The target is a small ubiquitin-like modifier from Monodopsidaceae, or possibly one domain of it: MKKTNPLYHSSSSTLANQARTMATVKTDTTATEPKSESITLRVKDQTGEETMFKVKKTTKMEKVFASYAGRKGVNVDSLRFLLDGQRIEKHQTSAELELEDEDQIDVMLEQLGGC

The starting binder is an antibody Fv: VH: DVQLQESGPSLVKPSQTLSLTCSVTGDTDIVGQWSWIRKFPGNRLEYMGFVNSSGKKYYNPSLKSRISITRDTSKNQYYLDLNSVTTEDTATYYCANNTFQYWGQGTLVTVSA VL: DIVLTQSPATLSVTPGNSVSLSCRASQSIRKSLHWYQQKSHESPRLLIKYASQSVSGIPSRFSGSGSGTDFTLSINSVETEDFGMYFCQQTKRLPSTFGGGTKLEIK

Predicted structure:
Amino acid sequence: MKKTNPLYHSSSSTLANQARTMATVKTDTTATEPKSESITLRVKDQTGEETMFKVKKTTKMEKVFASYAGRKGVNVDSLRFLLDGQRIEKHQTSAELELEDEDQIDVMLEQLGGC
Amino acid sequence: DVQLQESGPSLVKPSQTLSLTCSVTGDTDIVGQWSWIRKFPGNRLEYMGFVNSSGKKYYNPSLKSRISITRDTSKNQYYLDLNSVTTEDTATYYCANNTFQYWGQGTLVTVSA
Amino acid sequence: DIVLTQSPATLSVTPGNSVSLSCRASQSIRKSLHWYQQKSHESPRLLIKYASQSVSGIPSRFSGSGSGTDFTLSINSVETEDFGMYFCQQTKRLPSTFGGGTKLEIK
Repeated sequence: MKKTNPLYHSSSSTLANQARTMATVKTDTTATEPKSESITLRVKDQTGEETMFKVKKTTKMEKVFASYAGRKGVNVDSLRFLLDGQRIEKHQTSAELELEDEDQIDVMLEQLGGC
Repeated sequence: DVQLQESGPSLVKPSQTLSLTCSVTGDTDIVGQWSWIRKFPGNRLEYMGFVNSSGKKYYNPSLKSRISITRDTSKNQYYLDLNSVTTEDTATYYCANNTFQYWGQGTLVTVSA
Repeated sequence: DIVLTQSPATLSVTPGNSVSLSCRASQSIRKSLHWYQQKSHESPRLLIKYASQSVSGIPSRFSGSGSGTDFTLSINSVETEDFGMYFCQQTKRLPSTFGGGTKLEIK
């Protein structure tokens, strides 16, 4: 069904967010920035299995959806992705959704009316 | 729909292991994570942990090494073991699905000498 | 752990009147806040999921609002079957936690 998608704000940081050293390949700045805009998302399916994705604030969710579907060998159109119970639209970015490091996205099968 | 039913002893002595079973029937294809929750006298609810369809587990740190949650997928049964119980473990124990929409009836377990 | 604080602890109401129950989180949980009713000797009954989403089979007089840290359950025109305990639950971070409850009783 059509979703509305106002995210209100980010949660508080966790201890893991403060301590970590994930480095990415830098394109604009040399080695001085330890985590310039990259966050890890946890995509959790209905069985509870998690798949991790590193994204930037500007990453559109369609990249995450396509990567997930590719890893699982399924058609991305058979899936729906939820943040806090609300469907995520493929054009939305990590920043627009106010996603934080280690945030969870739920993935489930698309509903087939009456199933 | 999914139906859940807790079963096990209603009385356990201190220092023993509390062992409960959650039996799940109905359309299990719509659920893949099963949680245990308990309600103490005085209406305080505590989330205990889960096991999911792939066998991954989570335990509330407040229970540390005392808790074990396991499963038998061939029977659609999910088990709670809580070791070294004290009278403070007296509570009504529930199992629930991943969205917490379906709960069992609850089973009162009293820990008493 | 994320602490949920419910207020008031007890709310006395005459049937037909409307009430609001509060749940406040110790840190932002966005909309991962759920409301339950529990009557004596019954299992919790999910009323509202994700702060404001309706649940099938729940009367429309129940509604929820809020985001972040401040959440409200509203009951329009309380009926006699509505008396009992109400709990909020967050599922943003493990372990999931519950509020201490609000008892809704007849005035």

The site includes the strand residues R42, K44, G48 to E50, Q104 and D106, the helical L97, and the loop stretches Q46 to T47, L83 to Q86 and E98 to D103. Antibody residues carry the prefix VH or VL and are numbered sequentially along each chain, while unprefixed residues belong to the target. Every structure and binding outcome here is a computer prediction, with no experimental measurement behind it.

At the start, VH Q33 hydrogen-bonds to K44, and VH N52 to the backbone of T47. VL Y50 rests against D84 and G85, VL S32 hydrogen-bonds to D84, and VL Q53 to the backbone of G85. VL R30, VL K92 and VL R93 form salt bridges with D103, and VL R30 also pairs with D84. Each step mutates the incumbent, the best design so far, and is compared with it.

Problem. What happens in step 1, which combines VH G32Y, VH S53Q and VL Y50R?

Solution. The combination is predicted to diminish binding, so the starting design stays. Beforehand, VH G32 in CDR-H1 grazes Q46 and T47, VH S53 in CDR-H2 grazes T47, and VL Y50 in CDR-L2 lies on D84 and G85. The variant cannot be placed reliably, so its contacts are unknown. Added bulk near T47 or the missing ring could be responsible.

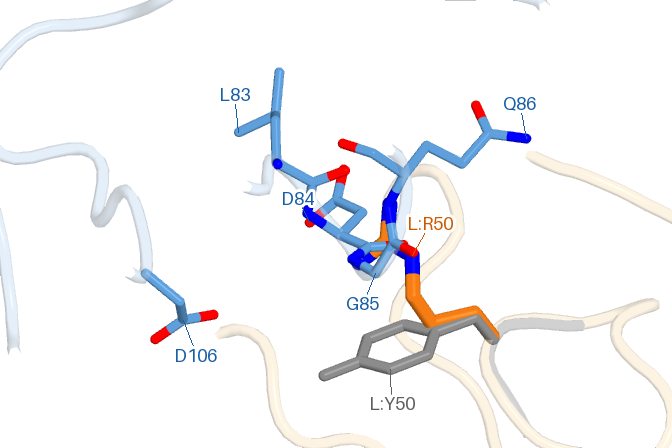
VL Y50R near L83, D84, G85, Q86 and D106, overlaid on the earlier pose, with the old side chain gray, the new one orange and target residues blue. The close-ups each come from a single predicted structure, whose polar contacts are dashed; the text counts only contacts that most of the models share.

Problem. How does VL Y50T fare in step 2?

Solution. It comes out behind in the prediction and is dropped. The contact with D84 and G85 gives way to an uncertain pose. Glycine leaves the backbone exposed for a flat ring to cover, and threonine is probably too short to do so, despite keeping a hydroxyl.

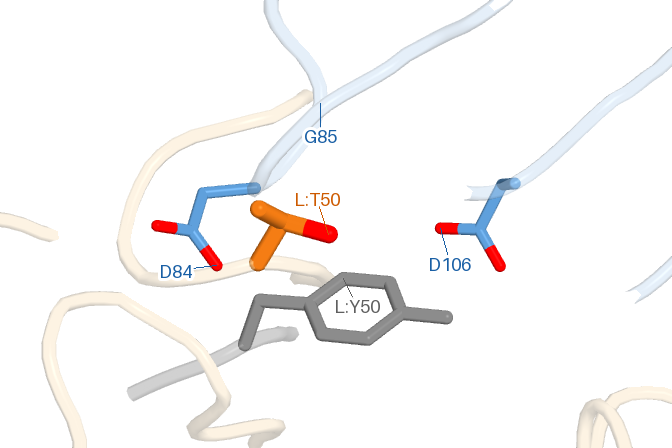
VL Y50T with D84, G85 and D106.

Problem. What follows from VH S53Y, VL Y50F and VL R93W in step 3?

Solution. Predicted binding is diminished, and the incumbent stands. No dependable pose emerges. VL F50 keeps the ring without its hydroxyl, VH Y53 adds bulk near T47, and VL W93 in CDR-L3 lacks the charge that paired with D103. Losing that salt bridge is a plausible cost, but the three effects cannot be separated.

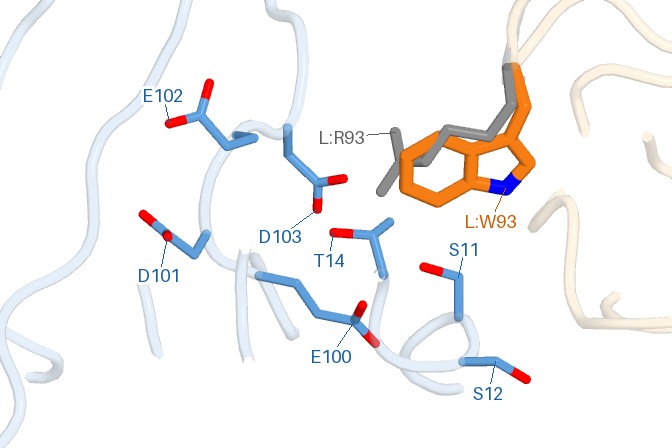
VL R93W overlaid on the earlier pose, near S11, S12, T14 and E100 to D103.

Problem. Step 4 makes VL L94R. What is the result?

Solution. The mutation is predicted to boost binding greatly, and the variant becomes the incumbent. The leucine in CDR-L3 has no lasting contact, whereas the arginine forms a salt bridge with E50 and lies against R42. The pose shifts, and VH S53 gains a hydrogen bond to T47. The like charges of R42 and K44 are close, but pairing with E50 and packing the long side chain apparently outweigh the repulsion.

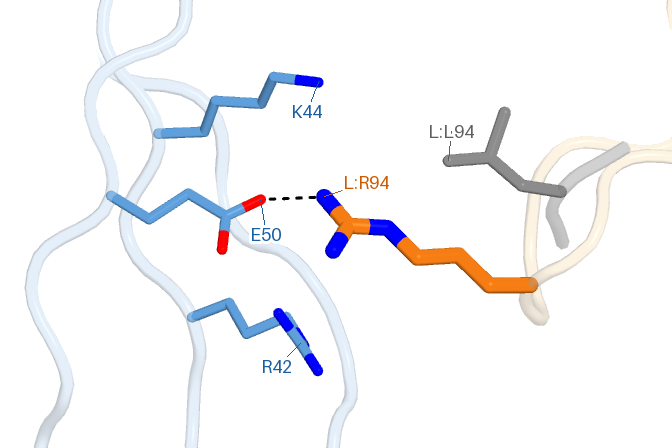
VL L94R with R42, K44 and E50.

Problem. What does VH S53T do in step 5?

Solution. Predicted binding is essentially unchanged, and the serine stays. It packs against T47 and hydrogen-bonds to it, including backbone to backbone. Threonine keeps a bond to the T47 backbone, while VL Q53 settles against G85. These small rearrangements seem to balance.

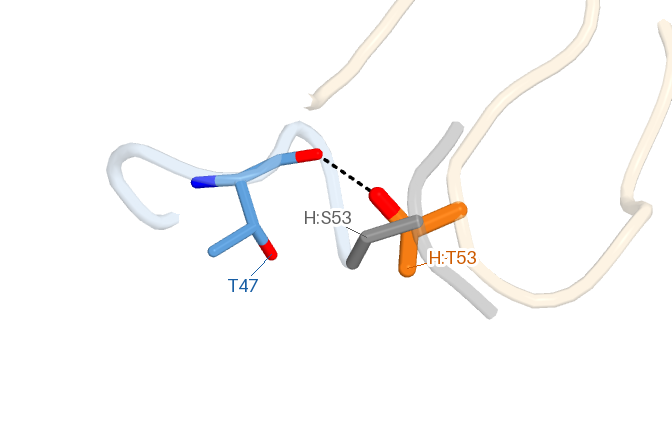
VH S53T beside T47.

Problem. Where does step 6, VH S53Y with VL K31M, land?

Solution. The pair comes out behind in the prediction and is discarded. VH Y53 only brushes T47, losing the serine's hydrogen bonds and packing. VL position 31 in CDR-L1 skims D84 and Q86 with either side chain, but methionine removes a positive charge near an acidic patch. Either change could contribute.

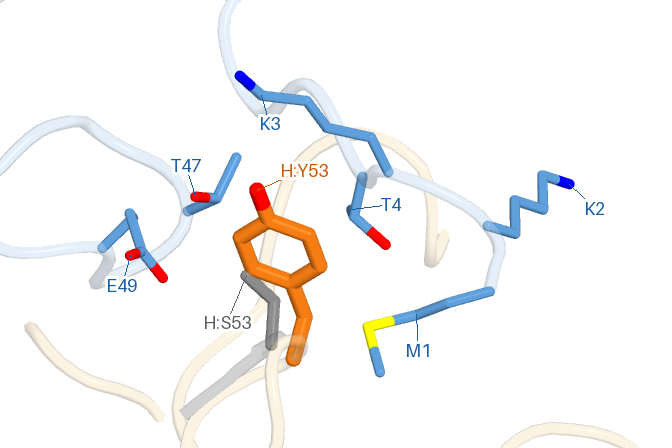
VH S53Y, with the designs superposed, near T47, E49 and M1 to T4.

Problem. Step 7 brings together VH S53Y, VH K57T and VL K92R. How do they fare?

Solution. They are predicted to boost binding, and all three enter the incumbent. VL R92 in CDR-L3 keeps the lysine's salt bridges with E100 and D103 and adds a hydrogen bond to the E98 backbone, as arginine's broader array of donors allows. VH Y53 here retains the backbone bond and packing with T47, so tyrosine can fit. VH position 57 has no persistent contact before or after. The new bond to E98 is an appealing explanation, though no variant isolates it.

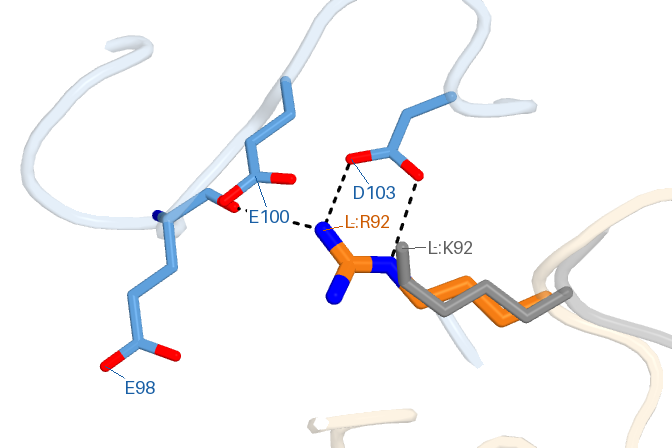
VL K92R with E98, E100 and D103.

Problem. What comes of VH V31I, VL K31M and VL T91S in step 8?

Solution. The prediction is about level, and none is kept. VH I31 in CDR-H1 packs against T47, which valine only grazes. VL M31 turns a glancing contact with D84 into a hydrogen bond from its own backbone, and VL position 91 stays out of steady contact. Extra contacts do not necessarily make a better design.

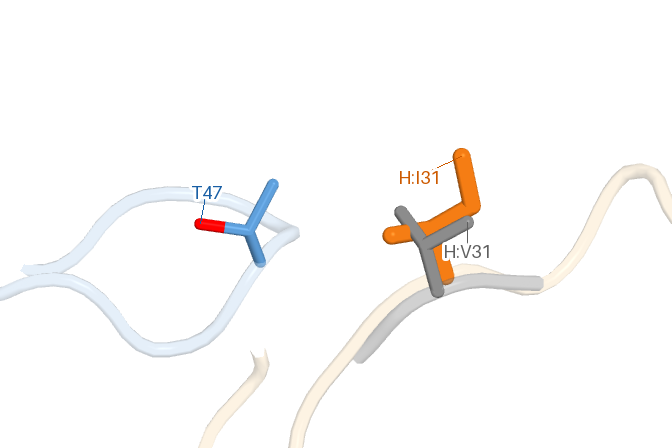
VH V31I beside T47.

Problem. How does step 9 turn out, with VL Y50E, VL R92Y and VL R93P?

Solution. It comes out far behind in the prediction and is rejected. No reliable pose remains. In the incumbent, both arginines pair with E100 and D103, while VL R92 bonds to the E98 backbone and VL R93 to that of D101. The mutations remove both charges and replace the ring beside D84 with an acid. Poorer charge matching is a likely cause, and proline may also distort CDR-L3.

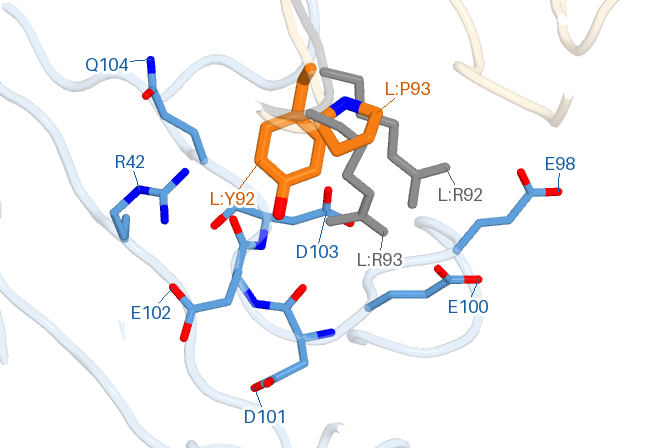
VL R92Y and VL R93P overlaid on the earlier pose, near R42, E98 and E100 to Q104.

Problem. What is the effect of VL R94L in step 10?

Solution. The reversal is predicted to diminish binding sharply, so arginine stays. Leucine gives up the E50 salt bridge and the packing on R42, the pose moves, and VL R30 loses a hydrogen bond to the E98 backbone. Together with step 4, this suggests that VL R94 helps set the orientation of the whole Fv.

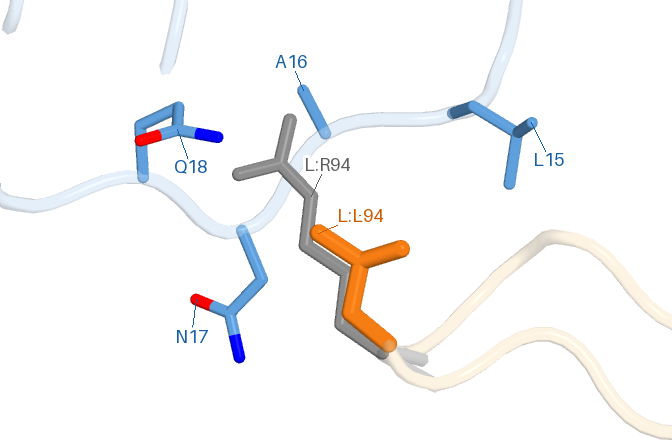
VL R94L, with the designs superposed, near L15, A16, N17 and Q18.

Problem. Step 11 makes VL Y50V. What happens?

Solution. The variant falls far behind in the prediction and is set aside. With the ring on D84 and G85 gone, the pose is again uncertain. Valine shares threonine's short, branched shape, so hydrophobic character alone seems unable to replace a broad, flat surface.

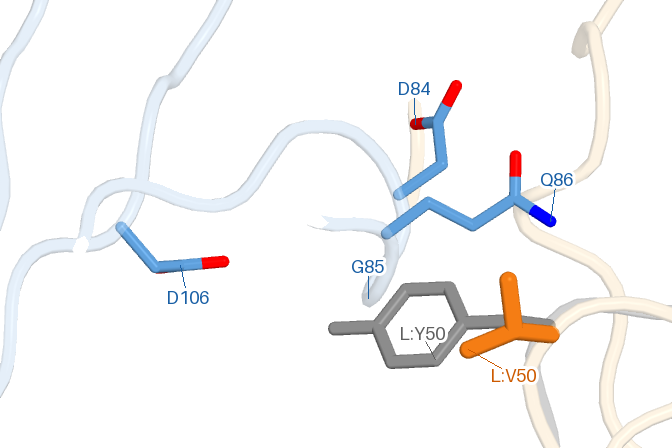
VL Y50V with D84, G85, Q86 and D106.

Problem. What do VH F50Y and VH N52K, both in CDR-H2, do in step 12?

Solution. They are predicted to diminish binding greatly, and the incumbent holds. VH K52 keeps the asparagine's packing and hydrogen bond at the G48 backbone and adds a salt bridge with E50. VH position 50 trades faint contact with K44 and E50 for faint contact with R42. However, VH Y53 loses its hold on T47, and VL R94 no longer packs against R42. The larger side chains may displace their neighbours at a cost the new salt bridge cannot repay.

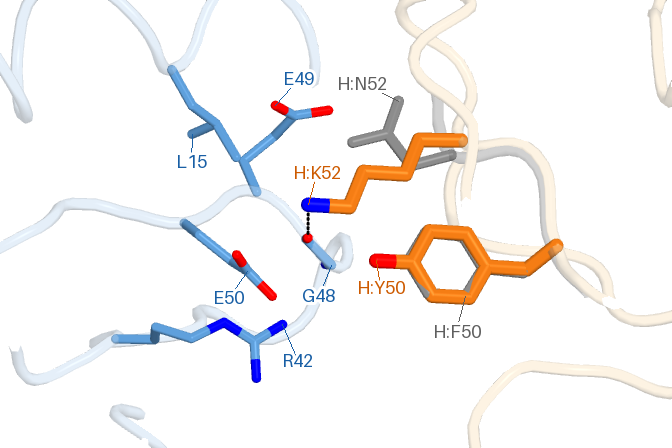
VH N52K and VH F50Y, with the designs superposed, near L15, R42, G48, E49 and E50.

Problem. Where do VH Y53E, VL Y50T and VL R94K leave the design in step 13?

Solution. It comes out far behind in the prediction, and all three are dropped. The contacts at T47, at D84 and G85, and at R42 and E50 can no longer be traced in any trustworthy pose. VL Y50T is already unfavorable alone in step 2, so this result cannot show whether lysine could replace VL R94.

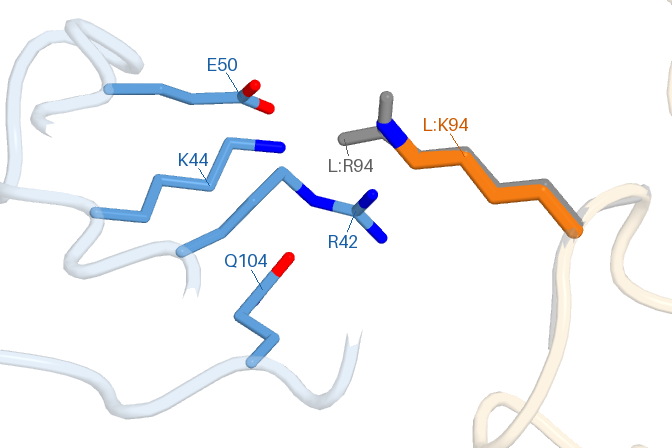
VL R94K overlaid on the earlier pose, near R42, K44, E50 and Q104.

Problem. What results from VH Y53N and VL Y50H in step 14?

Solution. Predicted binding holds roughly steady, leaving the incumbent in place. VH N53 preserves the backbone bond and packing with T47. VL H50 still covers D84 and G85 and adds a hydrogen bond to the D84 backbone. VL Q53 gains packing on G85, while VL R30 loses its bond to E98. Histidine's tolerance fits the idea that VL position 50 suits a flat ring with a polar group.

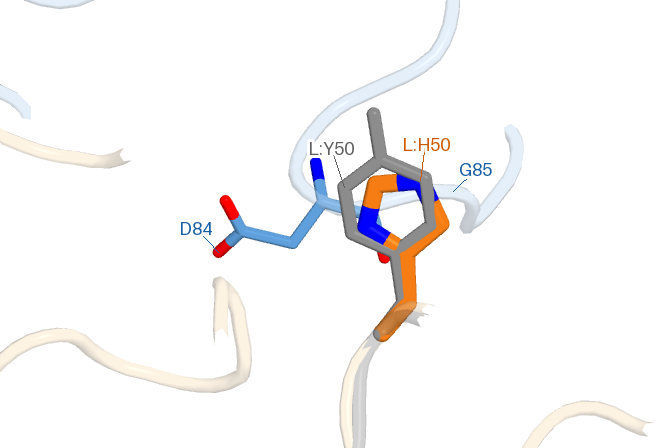
VL Y50H, with the designs superposed, beside D84 and G85.

Problem. How do VH V31R and VH T99D fare in step 15?

Solution. The pair comes out ahead in the prediction and is adopted. VH R31 merely brushes Q46 and T47, where valine brushed T47, and VH position 99 in CDR-H3 makes no sustained contact with either side chain. The contacts do not explain the gain.

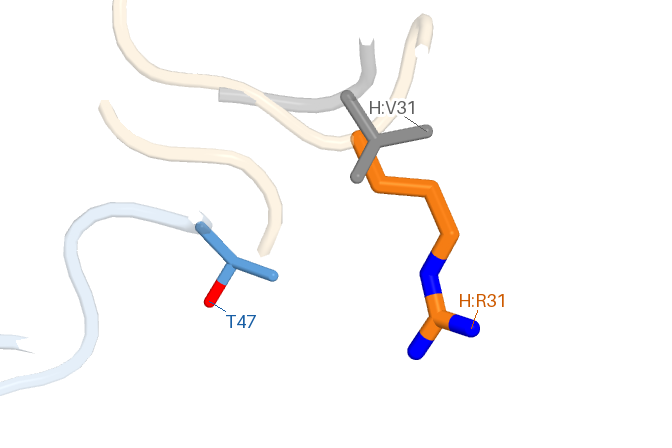
VH V31R beside T47.

This variant is the best overall and is predicted to bind far better than the start, with a confidently modelled interface. It carries VH V31R, VH S53Y, VH K57T, VH T99D, VL K92R and VL L94R.

Its sequence is: VH: DVQLQESGPSLVKPSQTLSLTCSVTGDTDIRGQWSWIRKFPGNRLEYMGFVNYSGKTYYNPSLKSRISITRDTSKNQYYLDLNSVTTEDTATYYCANNDFQYWGQGTLVTVSA VL: DIVLTQSPATLSVTPGNSVSLSCRASQSIRKSLHWYQQKSHESPRLLIKYASQSVSGIPSRFSGSGSGTDFTLSINSVETEDFGMYFCQQTRRRPSTFGGGTKLEIK

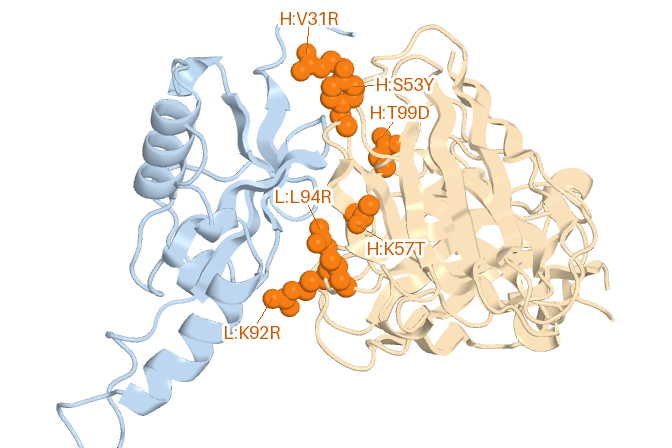
The final complex, with the target pale blue, the binder pale orange and side chains that differ from the start shown as orange spheres.

For this target, the predictions favor positive side chains facing its acidic loops. VL R30, VL R92 and VL R93 share D84, E100 and D103 and also reach the backbone of E98 or D101. Arginine at VL position 94, pairing with E50 and lying against R42, is the best-supported single gain. Over D84 and G85, they favor tyrosine at VL position 50, or perhaps histidine, with VL S32 and VL Q53 supplying hydrogen bonds.

On the VH side, the modelled interface uses polar contacts: VH Q33 with K44, VH N52 with the G48 backbone, and VH S54 and VH K56 with E49. VH position 53 bonds to the T47 backbone and accepts serine, threonine, asparagine or tyrosine, depending on context.

The predictions argue against short, branched residues at VL position 50 and leucine at VL position 94. Less directly, since the evidence comes from combined mutations, they argue against removing the positive charges of CDR-L3 or enlarging VH positions 50 and 52 together.